# An antibody Fv against a Halalkalicoccus TrmB N-terminal domain-containing protein

Target, a transcription regulator TrmB N-terminal domain-containing protein from Halalkalicoccus: MSATTLTHDRTELPTEIESTGSKLVYLYLHTAGEATIEELQSSLGMKQLALFPVLDTLSSEGFVDRDGETYTLTA

Starting Fv, numbered sequentially along each chain: VH: EVQLVESGGGVVQPGGSLRLSCAVSGFTSSEYYMHWVRQAPGKGLDWVSLINWKNGKKYYADSVKGRFTISRDSSKNSLYLQMNSLRTEDTALYYCAKQSFDENSPLGPGPDIWGQGTMVTVSS VL: DIQMTQSPSSLSASVGDRVTITCRASQSIINDLNWYQQKPGKAPKLLIYVANKLQSGVPSRFSGSGSGTDFTLTISSLQPEDFATYYCQQEYNGKGTFGPGTKVDIK

Computed backbone of the complex, before any changes:
């Protein structure tokens, strides 16, 4: 196991992801593997109207893919 | 301080058209939704439409879809509602409302700043 | 559209009473539920958002609970300024449907 992997959790977030909402969604998807918007709502306590722009930004920047009703990380 | 002022209400015959405006002042951020909500005299609140101010994505109540169009002009800090094919049941006081959120506080509130409304009466 | 109902449609209460108003959605809205207070001739005032979060400046005697389809607004000790009509609103799937309202009158 590399020392880089163990030194910090922040080094696993792309530096391009700056907002708290985007970080929360990215980290949740990293841990869970995939989620529906409903799972993101219930797990993160975020309202759907707040999730829409977060997911749109993450998708347009190439961090998240949508397959049907499910979101996953691209990388 | 954010203030919202609606205008453009009036009396119109069924089948007619009307355009409402909502002037937004005290604006400090582009991250919010704007809503139109109406209330018929003596009746409850009836949600009409919302728009994401930044990216322009729009949502409508089924009862107005295809007849009403929400839009905004960021250079004029104005929200609009174009109402076509008006019906007597569209008679109401029309409010605009601002729903703020912040990407760094993603649990933001519902519509928390409201105007005073503009009256639309549809009658023959 | 998701249909919203409220119970009761009206109630009479005295200052100091505990008041409970319920709201039901026709399908699950998870936590996308707001509560508003409206007095005659005034615009609505947001009280509670995301089912149970208190809006800034709203007295702590107001609280919200529930998830899924069933939600409750509670006023722990009714004050004279609390006589008003109360609405729930769902915000699920880009819709903003309101309930029919509950009028709280002086007994």
């Amino acid at each position: 196991m590399s020392a880089t992997t163990l030194t910090h959790d922040r080094t696993e977030l792309p530096t391009e992801i700056e907002s708290t909402g985007s970080k929360l969604v990215y980290l949740y998807l990293h841990t869970a593997g995939e989620a529906t918007i409903e799972e993101l709502q219930s797990s993160l306590g975020m309202k759907q109207l707040a999730l829409f722009p977060v997911l749109d930004t993450l998708s347009s920047e190439g961090f998240v893919d949508r397959d049907g009703e499910t979101y996953t990380l691209t990388a | 301080e954010v203030q919202l002022v609606e205008s453009g209400g009036g009396v119109v015959q069924p089948g007619g058209s009307l355009r409402l405006s909502c002037a937004v002042s005290g604006f400090t951020s582009s991250e919010y939704y704007m809503h139109w909500v109406r209330q018929a005299p003596g009746k409850g609140l009836d949600w009409v439409s919302l728009i994401n101010w930044k990216n322009g994505k729009k949502y409508y109540a089924d009862s107005v879809k295809g007849r009403f169009t929400i839009s905004r002009d960021s250079s004029k800090n104005s929200l609009y509602l174009q109402m076509n094919s008006l019906r007597t049941e569209d008679t109401a006081l029309y409010y605009c409302a601002k729903q703020s959120f912040d990407e760094n506080s993603p649990l933001g509130p519902g519509p928390d700043i409201w105007g005073q409304g503009t009256m639309v009466t549809v009658s023959s | 559209d998701i249909q919203m109902t409220q119970s009761p449609s009206s109630l009479s209460a005295s200052v100091g009473d505990r008041v409970t108003i319920t709201c039901r959605a026709s399908q699950s809205i998870i936590n996308d539920l707001n509560w508003y207070q409206q007095k005659p001739g005034k615009a609505p005032k947001l009280l509670i958002y995301v089912a149970n979060k208190l809006q800034s400046g709203v007295p702590s005697r107001f609280s919200g609970s529930g998830s899924g389809t069933d939600f409750t607004l509670t006023i722990s000790s009714l004050q004279p300024e609390d006589f008003a009509t109360y609405y729930c609103q769902q915000e699920y799937n880009g819709k903003g449907t309101f309930g029919p309202g509950t009028k709280v009158d002086i007994k």

Every structure and binding outcome here is a computational prediction, and none comes from an assay.

## The heavy chain at target L49

Round 1 tests heavy Y33N in CDR-H1, with the starting design as the reference. The tyrosine lies against L49, in a target helix, and hydrogen-bonds to its backbone. Scored against the reference, the variant is predicted to bind far more weakly. It has no reliable modelled pose. Asparagine can form hydrogen bonds, but it is probably too short to reach that backbone, and it lacks a ring to cover the leucine.

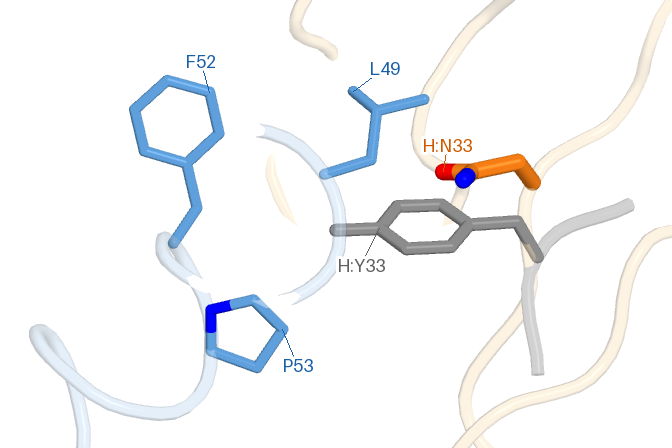
Heavy Y33N near target L49, F52 and P53, with the old side chain gray, the new one orange and target residues blue. Only one of the repeated predictions is pictured each time, with dashes for its possible hydrogen bonds; the text follows the consensus of the predictions, so the two can differ.

Round 2 combines heavy Y33N with heavy G110L and light N93F. Besides the tyrosine's hold on target L49, this involves heavy G110, which grazes target K47, and light N93, which has a backbone hydrogen bond with target Q48. With these mutations in place, the binder appears to underperform the reference by a wide margin. Again the pose is uncertain. Y33N alone does as much, so the other mutations show no rescue and cannot be judged individually.

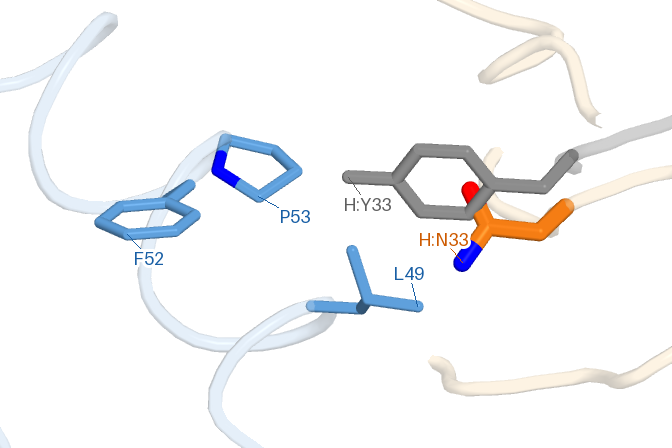
Heavy Y33N with target L49, F52 and P53.

Round 3 brings together heavy Y33R, heavy N52R and light V50I. Heavy Y33 meets target L49, heavy N52 brushes target P53, and light V50 rests against target K47. Basically, the set pushes predicted binding sharply downward. No dependable binding mode emerges. Arginines may be a poor match for the nonpolar leucine and proline, though the mutations cannot be separated here.

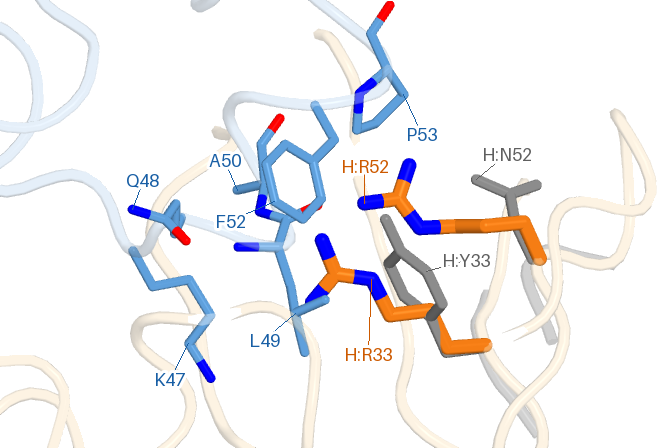
Heavy Y33R and N52R, laid onto the earlier design's pose, with target K47, Q48, L49, A50, F52 and P53.

## Both chains along target M46 to L49

Round 4 tries heavy K57N, heavy P106I and light I30G. Heavy K57 only skims target D56, heavy P106 sits against target M46, and light I30 covers target E38, Q41 and S42. This variant loses predicted affinity. Heavy N57 hydrogen-bonds to D56 and heavy I106 still meets M46, but light G30 makes no lasting contact. Hydrogen bonds also disappear from heavy P109 to target K47, light N31 to target Q41, and light D32 to the target Q48 backbone. Removing the light I30 side chain may loosen CDR-L1, although no round tests that alone.

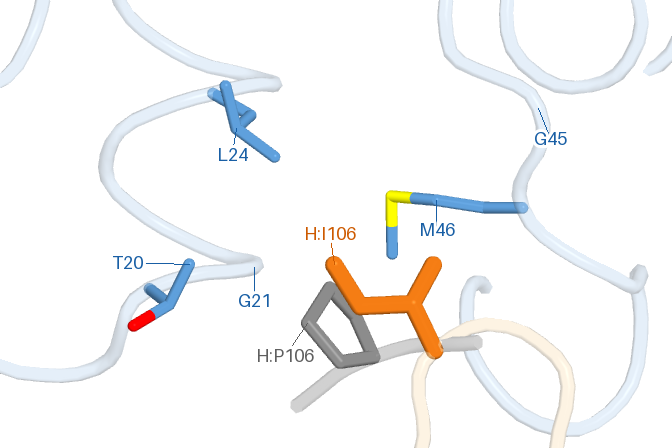
Heavy P106I with target T20, G21, L24, G45 and M46.

Round 5 tests heavy Y33M, replacing the ring and hydroxyl that engage target L49. Scored against the target, the variant shows a large loss in predicted affinity. Its placement cannot be modelled with confidence. Methionine is long and hydrophobic, so those properties alone seem insufficient. It offers neither a rigid flat face nor a hydrogen-bond donor.

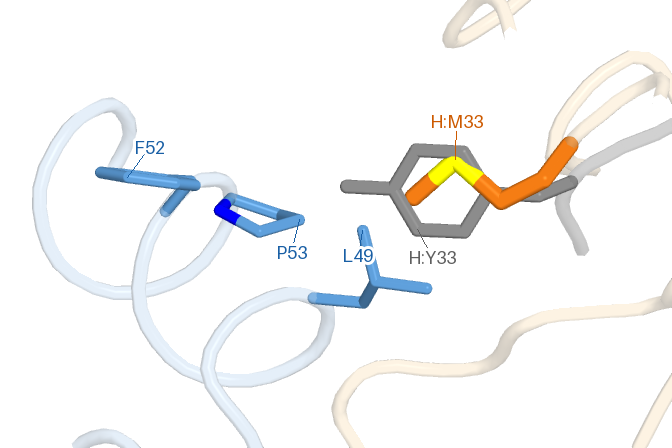
Heavy Y33M with target L49, F52 and P53.

Round 6 tests light E91I in CDR-L3. The glutamate forms a salt bridge with target K47 and also touches target L49. The computed verdict is strongly detrimental, and the complex has no trustworthy pose. Isoleucine could in principle suit the leucine, but it cannot pair with the lysine's positive charge. That pairing is probably an anchor of the interface.

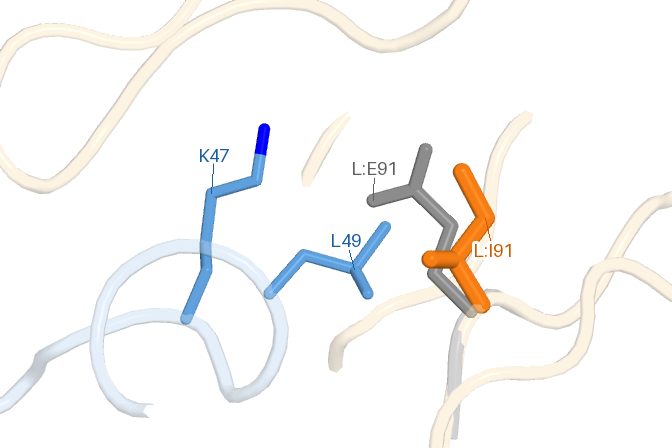
Light E91I with target K47 and L49.

Round 7 pairs heavy P106I with heavy G108M, both in CDR-H3. The proline contacts target M46, while the glycine offers only a backbone hydrogen bond to target K47. With both in place, the binder is predicted to outbind the reference, and it becomes the new reference.

Heavy I106 keeps the M46 contact. Heavy M108 keeps the backbone bond and lays its side chain across target K47, L49 and A50. The added nonpolar burial probably outweighs what is lost: the heavy P109 bond to K47, the light D32 bond to the target Q48 backbone, and the light V50 contact with K47.

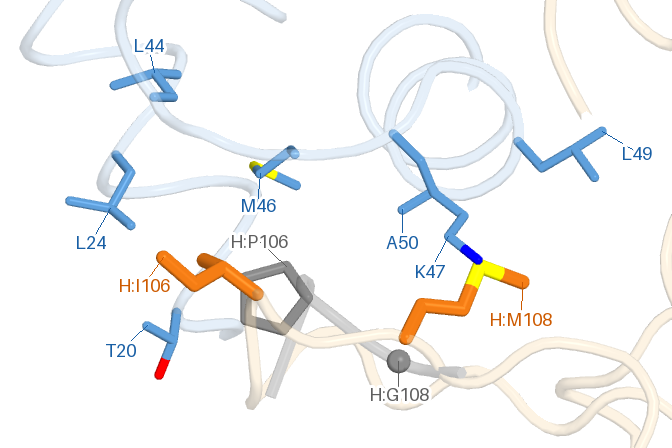
Heavy P106I and G108M with target T20, L24, L44, M46, K47, L49 and A50.

Round 8 applies heavy M108G, removing the side chain that spans target K47, L49 and A50 while leaving heavy I106. Basically, this pushes predicted binding downward. The glycine retains its backbone bond to K47, and the heavy P109 and light D32 hydrogen bonds return, but heavy L50 loses touch with target L49. This isolates the methionine's value: its packing seems worth more than the recovered bonds. Whether I106 helps by itself remains open.

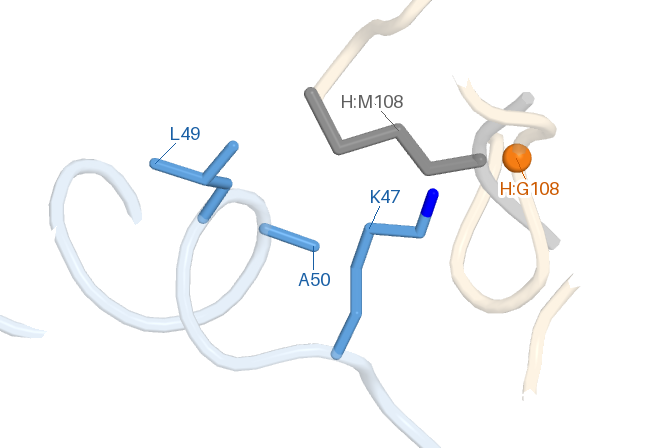
Heavy M108G with target K47, L49 and A50.

## CDR-L3 and the target helix from Q48 to P53

Round 9 tests light K95R, at a CDR-L3 position with no persistent target contact. The variant keeps about the same predicted affinity, and the reference stays. Arginine does not engage the target either, which fits an exchange of positive side chains outside the interface. The contact between heavy L50 and target L49 drops out without evident cost.

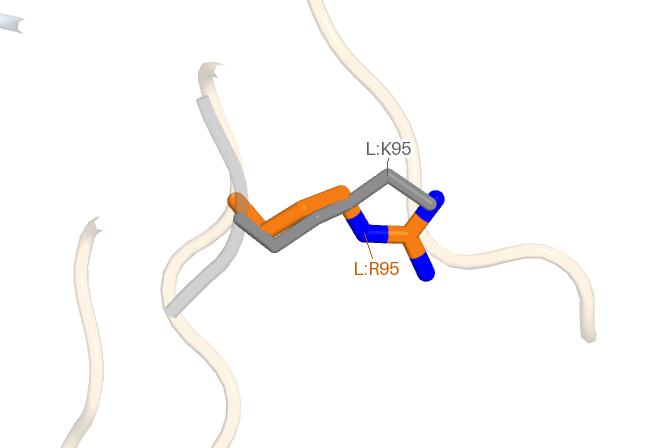
Light K95R, with no target residue near enough to be drawn.

Round 10 tests heavy Y33F, removing just the hydroxyl that bonds to the target L49 backbone. Scored against the target, the variant shows a loss in predicted affinity, though a milder one than with asparagine or methionine. The ring still meets L49 and also touches target P53, while light E91 loses its L49 contact. The ring apparently helps hold the pose, and the hydroxyl adds something that packing does not replace.

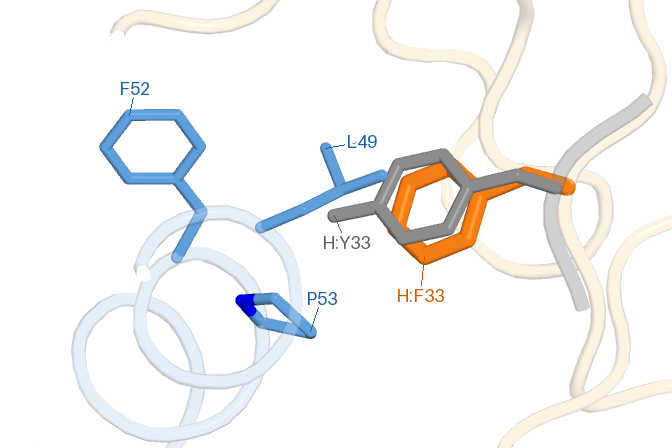
Heavy Y33F with target L49, F52 and P53.

Round 11 makes the same substitution at another site, light Y92F. In the current reference this tyrosine leans on target Q48. The computed verdict is inconsequential, so the mutation is not kept. Phenylalanine contacts target E38 and Q48. Unlike that of heavy Y33, this hydroxyl has no steady bond to lose in this reference, which may explain the tolerance.

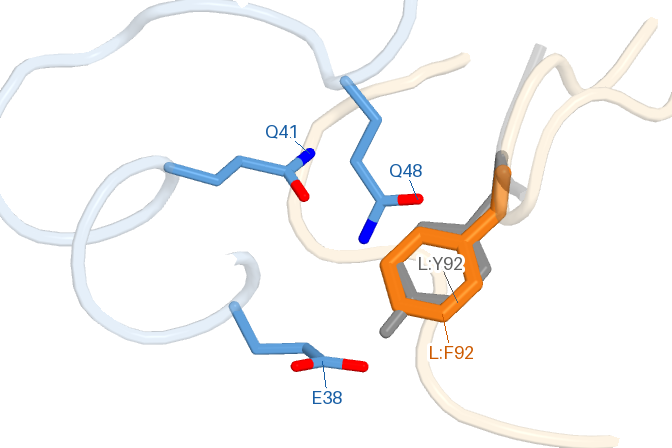
Light Y92F with target E38, Q41 and Q48.

Round 12 tests heavy N52F in CDR-H2, where the asparagine hardly reaches target P53. With N52F in place, the binder is predicted to outbind the reference, and the mutation is carried forward. The phenylalanine settles against P53, and heavy F101 gains a contact with target A50. Aromatic faces stack well on proline rings, so the gain plausibly comes from covering nonpolar surface that asparagine leaves largely unused.

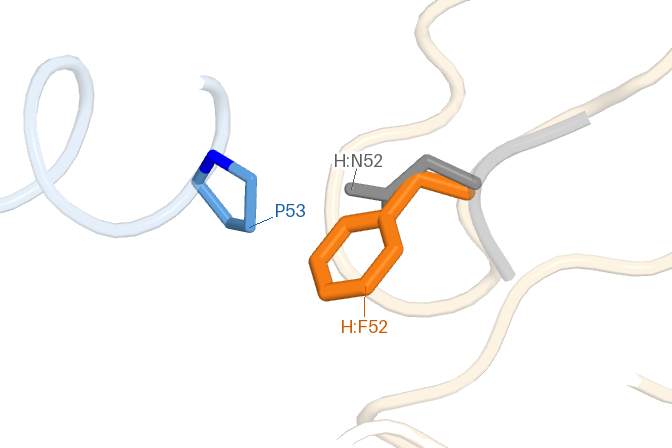
Heavy N52F with target P53.

Round 13 combines heavy Y33T and light N93T. The tyrosine holds target L49, and the asparagine has a backbone hydrogen bond with target Q48. Basically, the pair pushes predicted binding far downward.

Heavy T33 has no stable contact, and light T93 only grazes target Q41 and Q48. Light I30 and N31 lose target Q41, and light E91 loses L49, while light I30 picks up target S42 and light Y92 picks up Q41. Threonine's hydroxyl probably sits too close to its own main chain to replace tyrosine's, but either mutation could contribute.

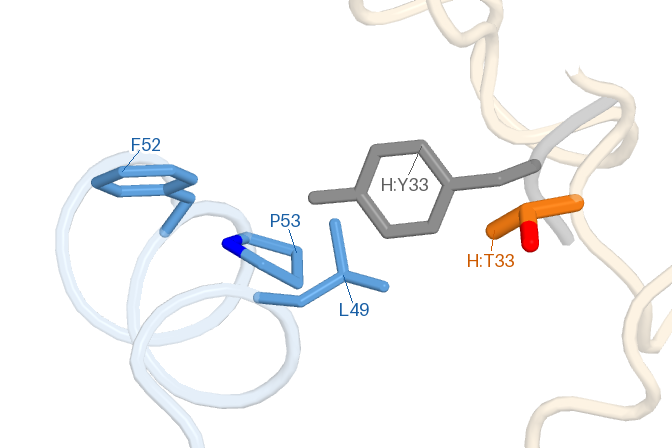
Heavy Y33T with target L49, F52 and P53.

Round 14 pairs heavy Y33L with light G94R. Heavy Y33 engages target L49, and light G94 lies at the fringe of target L49 and F52. This variant loses much of its predicted affinity and has no convincing pose. Leucine lacks both ring and hydroxyl, consistent with the earlier losses at heavy 33. Arginine might also crowd a nonpolar spot, but its effect is not isolated.

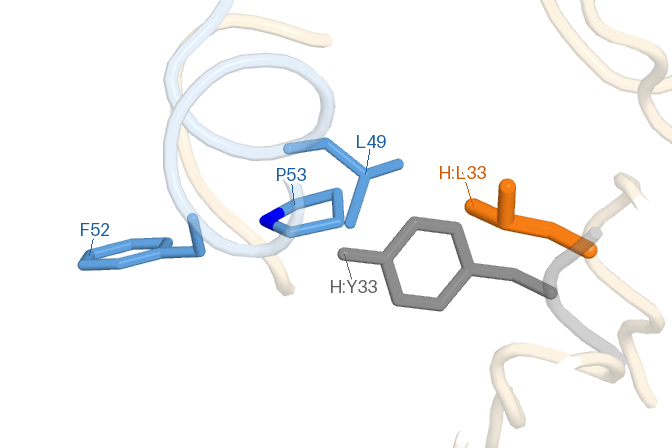
Heavy Y33L with target L49, F52 and P53.

## The interface around target Q41 and L49

Round 15 tries heavy E31Q, heavy L107D and light Y92Q. Heavy E31 has no regular target contact, and heavy L107 just brushes target G45. Light Y92, in this reference, hydrogen-bonds to target E38 and rests on target Q48. Scored against the target, the variant shows a gain in predicted affinity and becomes the reference.

Neither heavy Q31 nor heavy D107 holds a contact. Light Q92 keeps Q48 and hydrogen-bonds to target Q41, which loses its bonds to light N31 and D32. Light D32 now forms a salt bridge with target K47. An additional acidic partner for the lysine may explain the gain, but no single mutation can take the credit.

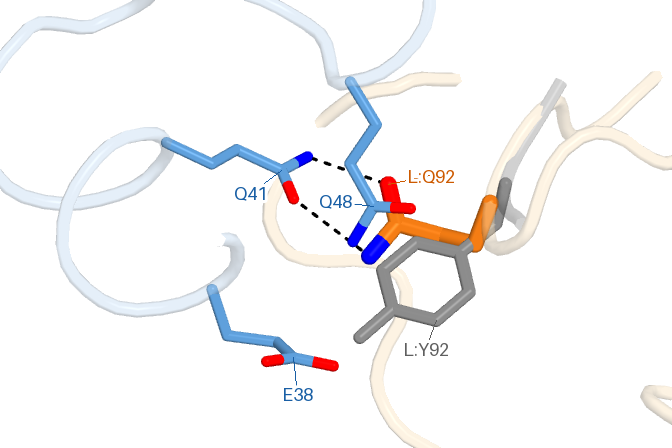
Light Y92Q with target E38, Q41 and Q48.

Round 16 tests heavy Y33W with heavy L50W. Both original residues touch target L49, and the tyrosine also bonds to its backbone. The computed verdict is strongly detrimental.

Both tryptophans contact L49, and heavy W33 reaches target P53, but the backbone bond is gone. Heavy Y59 loses target F52, heavy N104 loses its bond to the target T20 backbone, and light E91 loses L49, while light I30 gains target S42. The bulky rings probably displace their neighbours, though their separate effects are unknown.

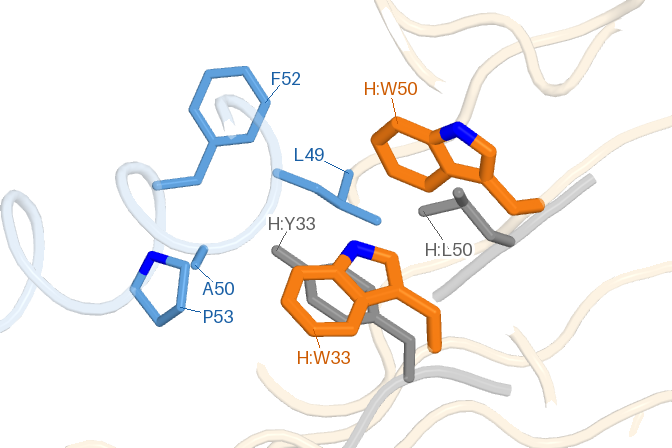
Heavy Y33W and L50W with target L49, A50, F52 and P53.

## What the target favors

The best design overall comes from round 15 and carries heavy E31Q, N52F, P106I, L107D and G108M with light Y92Q. It is predicted to bind far better than the start, with a confidently modelled interface.

Final Fv: VH: EVQLVESGGGVVQPGGSLRLSCAVSGFTSSQYYMHWVRQAPGKGLDWVSLIFWKNGKKYYADSVKGRFTISRDSSKNSLYLQMNSLRTEDTALYYCAKQSFDENSIDMPGPDIWGQGTMVTVSS VL: DIQMTQSPSSLSASVGDRVTITCRASQSIINDLNWYQQKPGKAPKLLIYVANKLQSGVPSRFSGSGSGTDFTLTISSLQPEDFATYYCQQEQNGKGTFGPGTKVDIK

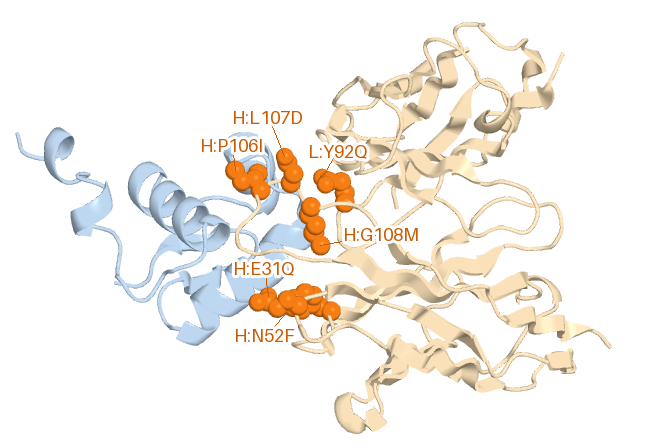
The final complex, with the target pale blue, the binder pale orange and side chains that differ from the start as orange spheres.

The predictions favor an interface centred on target K47 and L49. Heavy 33 needs tyrosine, whose ring covers L49 while its hydroxyl reaches the backbone. Light 91 favors glutamate to pair with K47, joined in the final model by light D32. Nonpolar coverage nearby is rewarded, with methionine at heavy 108 across K47, L49 and A50, and phenylalanine at heavy 52 against target P53.

Other modelled contacts surround this core, although their individual worth is less certain. Heavy L50 meets target L49, heavy Y59 meets target F52, heavy F101 meets target A50 and P53, and heavy I106 meets target L24 and M46. Polar contacts link heavy E103 and N104 to target T20 and G21, heavy N55 to target D56, and light Q92 and N93 to target Q41 and Q48. Light 92 accepts aromatic or amide side chains, and light 95 tolerates lysine or arginine.

The predictions argue against replacing heavy Y33, putting a hydrophobic residue in place of light E91, or returning heavy 108 to glycine. With less certainty, because these changes come in combinations, they also disfavor stripping the side chain from light I30 and crowding target L49 with tryptophans.